# Nanobody variants against a DUF2492 domain-containing protein

The target is a DUF2492 domain-containing protein from Gammaproteobacteria.

Target sequence: MQTTESRHGHDVLNLIADASTPFTIKTLHAYVEQHWGTNVHFHTCKLNDLSLEALITFLLSRNKITLDGDNLHTNRDKICQH

Starting nanobody, numbered sequentially along the chain: QGQLVESGGGLVQPGGSLRLSCADAGDTSRINVMAWYRQAPGKERELVARIDLGGSTNYADFVKGRFTISRDNAKSTLYLQMNSLKPEDTAMYYCARIIPYLNGKTYWGQGTRVTVSA

Backbone model:
């Protein structure tokens, strides 16, 4: 069965923001693979067809998420609405 | 911004070791996909080793057991520890920063030469 499912990058921003225990990059990959599949792809307002790795790199480059040590945090002042 | 600058190359005898370094004068891209490639005269540039965002490593088949890629995020430095060097490892070695969200756009360093000869 072909899947063309694409999730908005907001799903990852919200996942990180709502986590009771902060994600690391590794634990985020594990969670996404377990719950959304190993081949899930993402889009944002500006970009399409992103792997999780590409999405994380983009969100870091735009300061929408940050790292404090190994822990990921969403920058609530930078959340894009859709 | 940021320029990739490789160092640590040189002449070494077979069986010897070298440690390559790549200084990344980076900006906010402290966590990136980074890699080492090499190019021998008359051959295509080929992947040697890659380290992903989460620190997972991947090695070309010809390298297994002999080379180790690592990075020090505090120093913005990528390393390649090369052991048990063989004459066929003679090549120009390049550091690469790969930007996944730009369709894998790759920034290259100038390269550092490794010569393995008796």
């Amino acid at each position: 069965m072909q899947t063309t499912e694409s999730r908005h990058g907001h799903d990852v921003l919200n996942l990180i923001a709502d986590a009771s225990t902060p994600f690391t990059i590794k634990t985020l990959h594990a969670y996404v693979e377990q719950h959304w599949g190993t081949n899930v792809h993402f889009h944002t307002c500006k970009l399409n067809d992103l792997s999780l790795e590409a999405l994380i790199t983009f969100l870091l480059s735009r300061n929408k998420i940050t790292l404090d040590g190994d822990n990921l945090h969403t920058n609530r002042d930078k959340i894009c609405q859709h | 911004q940021g320029q990739l600058v490789e160092s640590g190359g040189g002449l070494v005898q077979p069986g010897g070791s070298l440690r390559l370094s790549c200084a990344d004068a980076g900006d906010t891209s402290r966590i990136n996909v980074m890699a080492w490639y090499r190019q021998a005269p008359g051959k295509e540039r080929e992947l040697v080793a890659r380290i992903d965002l989460g620190g997972s490593t991947n090695y070309a088949d010809f390298v297994k057991g002999r080379f180790t890629i690592s990075r020090d995020n505090a120093k913005s430095t990528l390393y390649l520890q090369m052991n048990s060097l063989k004459p066929e490892d003679t090549a120009m070695y390049y550091c690469a920063r790969i930007i996944p969200y730009l369709n894998g756009k790759t920034y290259w360093g100038q390269g550092t030469r490794v010569t393995v000869s008796a």

All the structures and binding outcomes described here come from computation, and none has been measured.

## CDR1 and CDR3 along the target helix

The first variant changes valine 33 to proline in the nanobody's CDR1, and the substitution is predicted to be harmful. Val33 only grazes Glu53, a helical residue of the target, yet with proline the model finds no dependable placement for the nanobody. So small a contact hardly explains the result. Proline restricts the backbone and removes its amide hydrogen, which may be costly in this particular setting. The starting design remains the parent sequence, the one on which the next variant is built.

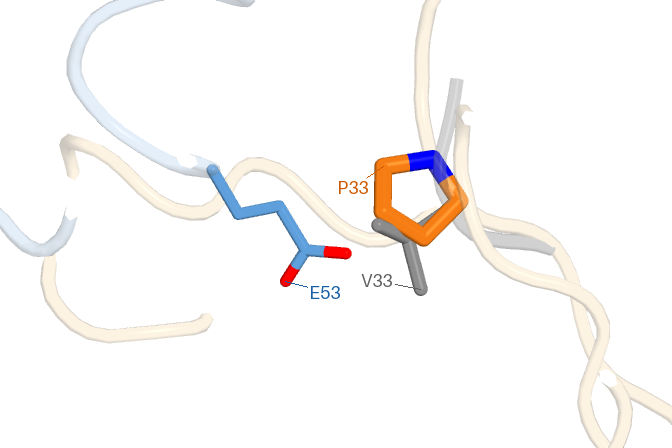
Valine 33 to proline, laid onto the parent's pose, with the old side chain in gray, the new one in orange and target Glu53 in blue. Here and below, any dashes link polar atoms that lie close in one sampled model; the text follows the consensus of the predictions, so the two can differ.

Changing isoleucine 31 to asparagine, also in CDR1, leaves the nanobody about as likely to bind, by the model. Ile31 makes glancing contact with target Leu67, whereas Asn31 rests against target Leu60. Elsewhere, the nanobody's Arg50 gains a salt bridge to target Glu53. These new contacts bring no net advantage, perhaps because a polar amide is an indifferent partner for leucine, and Ile31 stays.

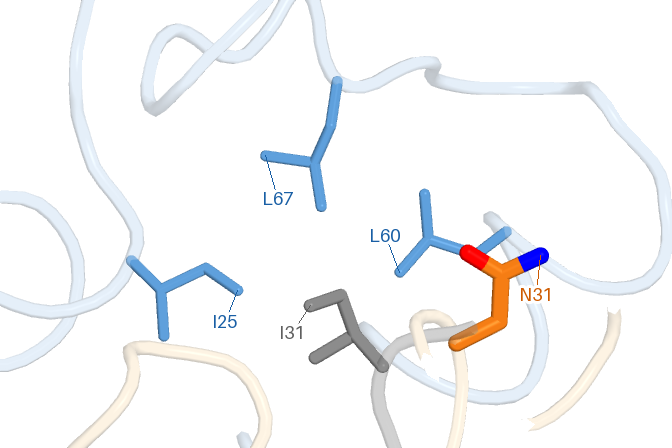
Isoleucine 31 to asparagine, with target Ile25, Leu60 and Leu67.

In CDR3, tyrosine 101 to valine makes binding less likely in the model. The tyrosine lies against target Leu47, Ala54, Thr57, Phe58 and Ser61 and forms a hydrogen bond with that serine. With valine, no convincing arrangement of the complex emerges. A short, branched side chain probably cannot span the surface from the helix to the loop bearing Leu47, and the parent sequence keeps its tyrosine.

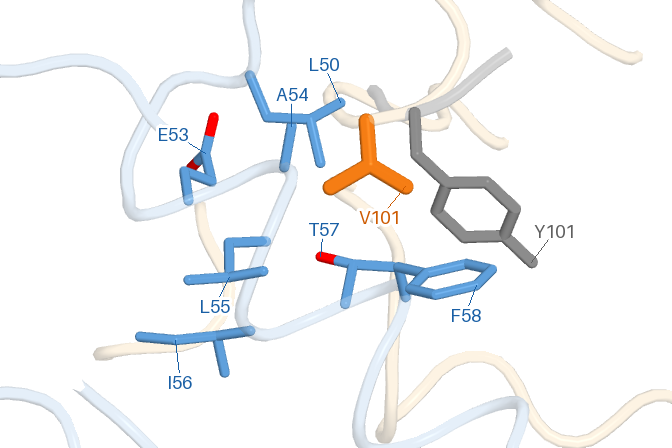
Tyrosine 101 to valine, laid onto the parent's pose, with target residues including Ala54, Thr57 and Phe58.

## CDR2 and the surface around target Ile25 and Ile56

With glycine 54 changed to phenylalanine in CDR2, the nanobody is far more likely to bind, by the model. Glycine, having no side chain, only skims target Ile25 and Lys26. The phenyl ring settles against Ile25, His29, Leu52, Glu53 and Ile56, reaching across two helical stretches of the target, and the neighboring nanobody residue, Leu53, gains a backbone hydrogen bond to target Glu53. The likely explanation is that the ring covers a largely nonpolar patch that glycine leaves open, and helps seat the loop as it does so. This variant becomes the parent sequence.

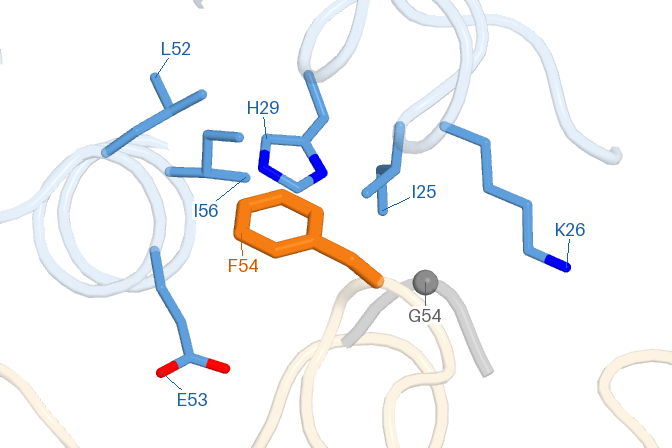
Glycine 54 to phenylalanine, with target Ile25, Lys26, His29, Leu52, Glu53 and Ile56.

Next door in CDR2, leucine 53 to isoleucine is predicted to be helpful. Both isomers press against target Ile25, Glu53, Ile56 and Thr57, and both make the backbone hydrogen bond to Glu53. The nanobody's Ile31 even loses a contact with target Leu60, so the contacts do not account for the gain. Isoleucine branches closer to the backbone and may steady the loop or fit the same surface more closely. Ile53 is carried forward with Phe54.

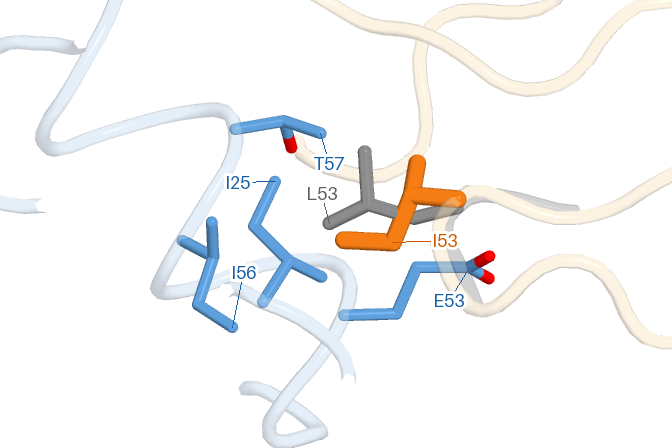
Leucine 53 to isoleucine, with target Ile25, Glu53, Ile56 and Thr57.

## Along CDR1

Valine 33 to proline, now made alongside Ile53 and Phe54, gives a nanobody that the model finds more likely to bind. In this parent sequence Val33 sits against target Glu53, and proline does the same, while the nanobody's Tyr101 gives up its contact with target Ala54. Nothing there explains an improvement.

The same substitution is predicted to be harmful in the starting design, so its effect depends on the CDR2 changes, though the variants do not say which one. Possibly a stiffer CDR1 pays off only once CDR2 is well seated. Pro33 joins the parent sequence.

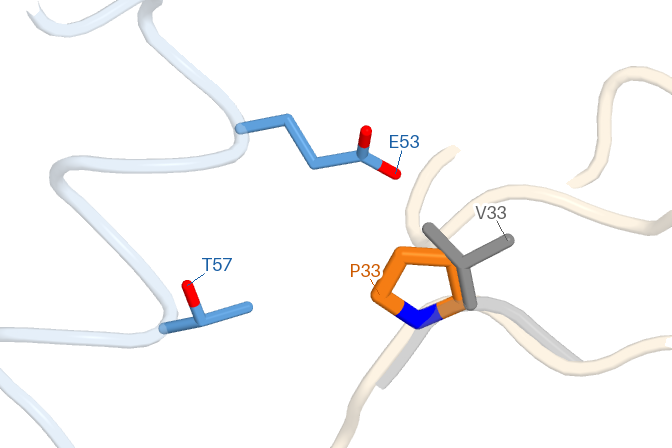
Valine 33 to proline, with target Glu53 and Thr57.

Serine 29 to alanine, earlier in CDR1, is predicted to be harmless but brings no benefit. Either residue just brushes target Leu60 and Leu67. The serine hydroxyl appears to contribute little at this edge of the interface, and the substitution is not kept.

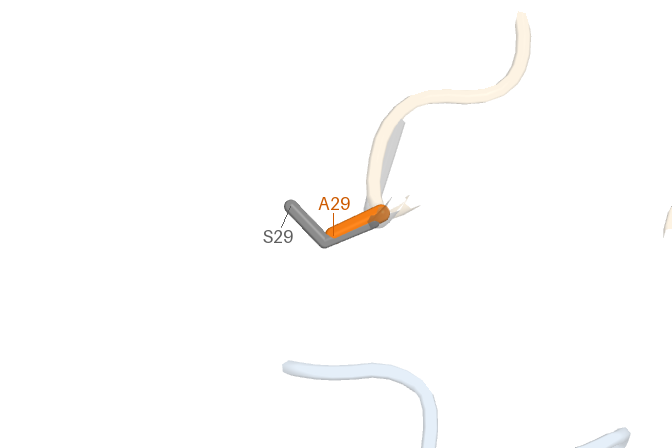
Serine 29 to alanine, with no target residue near enough to be drawn.

## The aromatic contacts of CDR2 and CDR3

Changing phenylalanine 54 to threonine in CDR2 lowers the modelled likelihood of binding. Threonine keeps the contact with target His29 but loses those with Ile25, Leu52, Glu53 and Ile56. Other nanobody residues pick up contacts, Ile31 with target Leu67 and Ile53 with target His29, without making up the difference. Taken with the glycine comparison, this suggests that the patch calls for a broad hydrophobic side chain. Phe54 stays.

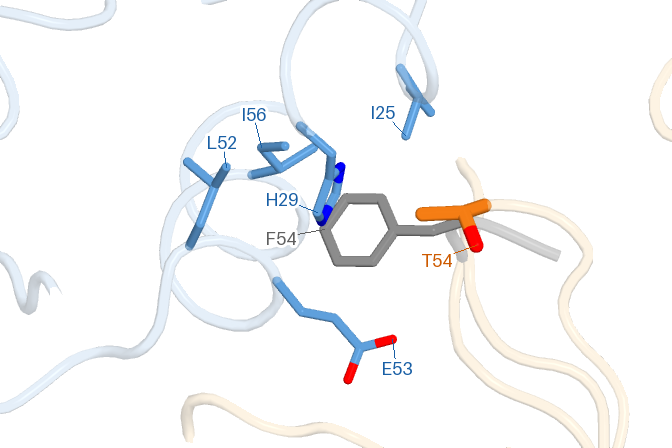
Phenylalanine 54 to threonine, with target Ile25, His29, Leu52, Glu53 and Ile56.

The CDR3 substitution of tyrosine 101 to tryptophan is predicted to be neutral. The indole covers the same target residues as the tyrosine, namely Leu47, Thr57, Phe58 and Ser61, but lacks the hydrogen bond to Ser61. Either that bond is worth little or the larger ring compensates for it. Given how valine fares here, a large aromatic surface looks like the important feature. The parent sequence retains Tyr101.

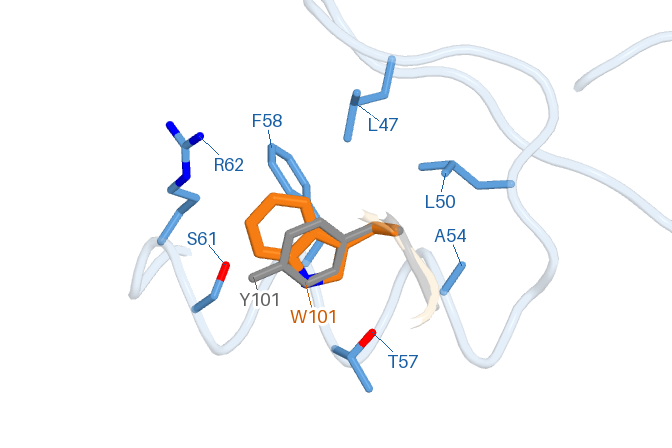
Tyrosine 101 to tryptophan, with target residues including Leu47, Thr57, Phe58 and Ser61.

## Around target Glu53 and the CDR1 edge

Aspartate 52 to asparagine, in CDR2, leaves the predicted chance of binding essentially where it was. Asp52 holds a negative charge close to that of target Glu53, and asparagine replaces it with a neutral group of similar shape that makes only faint contact. One might expect removing the repulsion to help. That it does not suggests the penalty is small, perhaps because solvent or the nanobody's Arg50 offsets it. Asp52 remains.

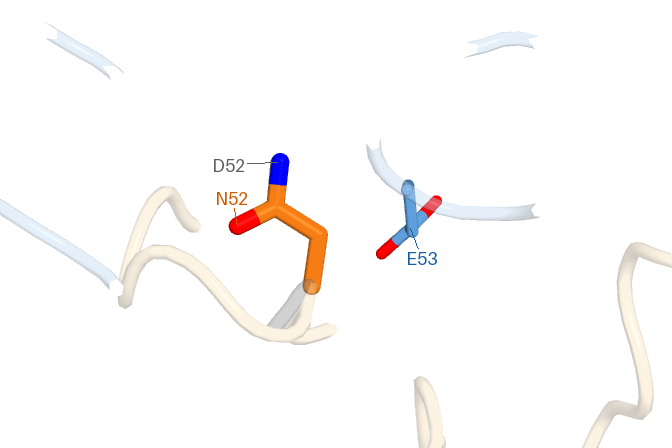
Aspartate 52 to asparagine, with target Glu53.

Back in CDR1, isoleucine 31 to serine is predicted to be very harmful. In the current parent sequence Ile31 leans on target Ile25, which the nanobody's Ile53 and Phe54 also contact. With serine, the model cannot settle on a bound arrangement.

Serine may be too small to complete this hydrophobic cluster. Polarity alone is a doubtful explanation, since asparagine is tolerated here in the starting design. That design has different residues at 33, 53 and 54, however, so size and surroundings could both matter. Ile31 is kept.

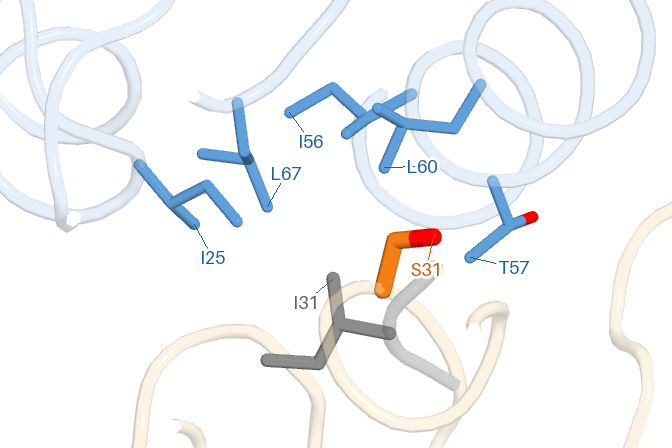
Isoleucine 31 to serine, laid onto the parent's pose, with target Ile25, Ile56, Thr57, Leu60 and Leu67.

A variant taking serine 29 to tyrosine is, by the model, about as likely to bind as the parent sequence. Despite its size, the tyrosine stays at the fringe of target Leu60 and Leu67, just as serine and alanine do. An aromatic ring presumably helps only where the backbone directs it onto the target, and this CDR1 position does not seem to do so. Ser29 stays.

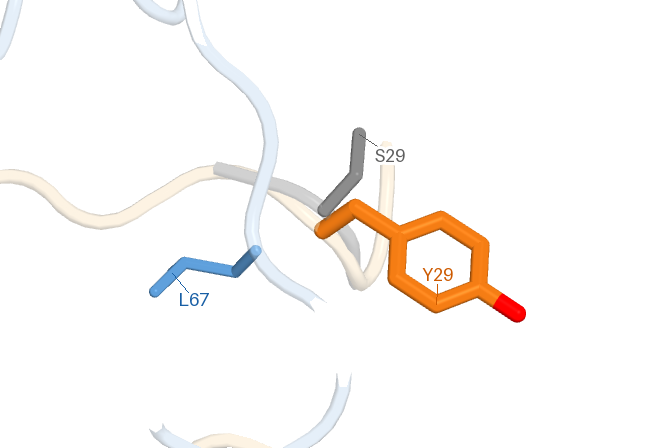
Serine 29 to tyrosine, with target Leu67.

Changing aspartate 52 to serine in CDR2 is predicted to be harmless, with no gain. The like-charge pairing with target Glu53 gives way to a marginal contact, and Pro100 in the nanobody's CDR3 no longer rests on that glutamate. Serine and asparagine thus agree in suggesting that the charge at position 52 is not what limits this interface. The parent sequence is unchanged.

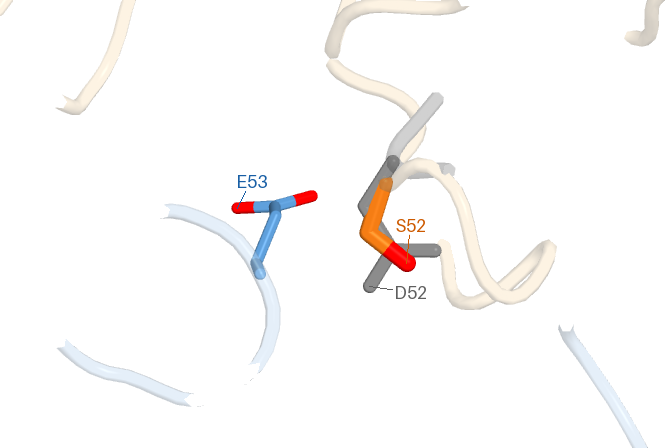
Aspartate 52 to serine, with target Glu53.

With arginine 50 changed to leucine in CDR2, the nanobody is far less likely to bind, by the model. Arg50 forms a salt bridge with target Glu53 in this parent sequence, and the leucine variant has no reliable position on the target. Leucine offers neither the charge nor the reach of arginine. Because the nanobody's Pro33, Ile53, Phe54 and Pro100 all crowd around Glu53, a reasonable inference is that the partly covered carboxylate needs a positive partner. Arg50 is retained.

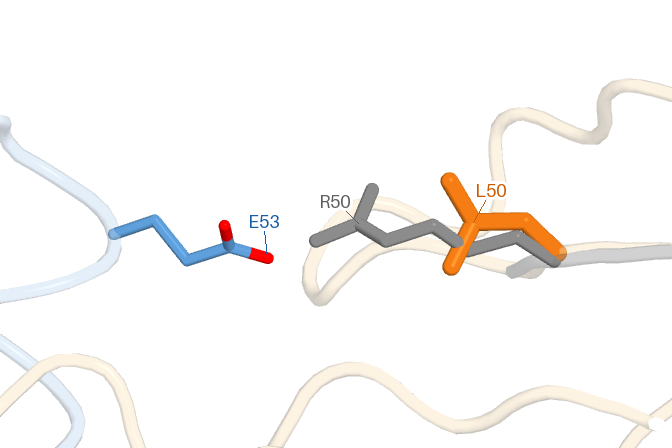
Arginine 50 to leucine, laid onto the parent's pose, with target Glu53.

## CDR2 and CDR3 around target Thr57

Isoleucine 53 to histidine, in CDR2, is predicted to be strongly harmful. Ile53 fits against target Ile25, Glu53, Ile56 and Thr57 and makes the backbone hydrogen bond to Glu53. With histidine, the modelled complex is too uncertain for contacts to be assigned. Leucine and isoleucine both occupy this site, so it appears to suit an aliphatic side chain, and a flat, polar imidazole is probably a poor match in both shape and chemistry. Ile53 stays.

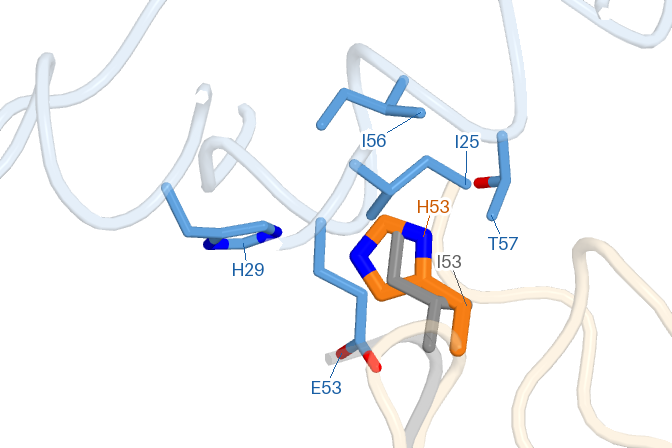
Isoleucine 53 to histidine, with target Ile25, His29, Glu53, Ile56 and Thr57.

Taking tyrosine 101 to asparagine in CDR3 makes binding far less likely in the model. Where tyrosine covers target Leu47, Thr57, Phe58 and Ser61 and hydrogen-bonds to the serine, asparagine holds no consistent contact with the target. The nanobody's Leu102 comes to lie against target Leu47 but does not rescue the variant. With valine also unfavorable and tryptophan tolerated, the simplest reading is that this position needs the reach and area of a large ring, and that an ability to hydrogen-bond is not enough. Tyr101 is kept.

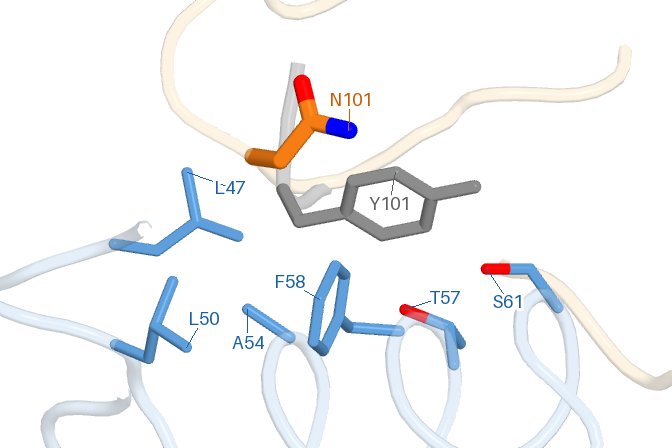
Tyrosine 101 to asparagine, with target Leu47, Leu50, Ala54, Thr57, Phe58 and Ser61.

## The interface as a whole

The best design of the series carries three substitutions: valine 33 to proline, leucine 53 to isoleucine and glycine 54 to phenylalanine. By the model, it is far more likely to bind than the starting nanobody, and its interface is predicted with confidence.

Final sequence: QGQLVESGGGLVQPGGSLRLSCADAGDTSRINPMAWYRQAPGKERELVARIDIFGSTNYADFVKGRFTISRDNAKSTLYLQMNSLKPEDTAMYYCARIIPYLNGKTYWGQGTRVTVSA

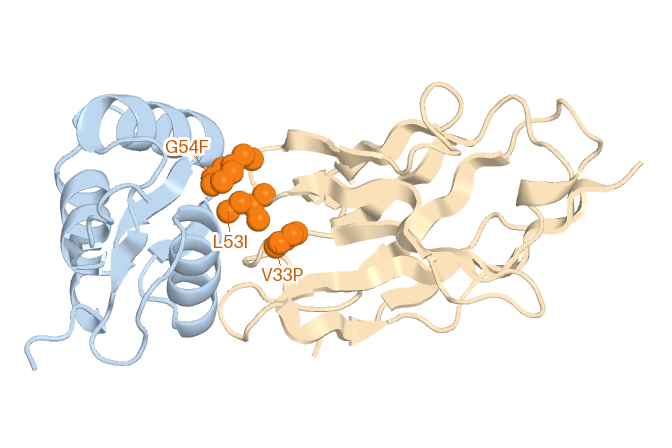
The whole final complex, with the target in pale blue, the nanobody in pale orange and the side chains that differ from the start as orange spheres.

The predictions favor a binder that covers the nonpolar surface around target Ile25, Leu52 and Ile56. That means a broad hydrophobic residue such as phenylalanine at nanobody position 54, an aliphatic one at 53, where isoleucine is preferred to leucine, and isoleucine at 31 alongside them. They also favor tyrosine or tryptophan at 101 to cover target Leu47, Thr57, Phe58 and Ser61, and arginine at 50 to pair with target Glu53. Proline at 33 is favored with Ile53 and Phe54 in place, but disfavored in the starting design.

The nanobody's Pro100 lies against target Glu53, Ala54 and Thr57, and its Arg30 hydrogen-bonds to the backbone of target Ser61, though no variant tests either position. Positions 29 and 52 tolerate the substitutions tried and gain nothing from them. In the final setting, the predictions argue against small residues at 54 or 101, serine at 31, histidine at 53, and trading the charge of Arg50 for a hydrophobic side chain such as leucine.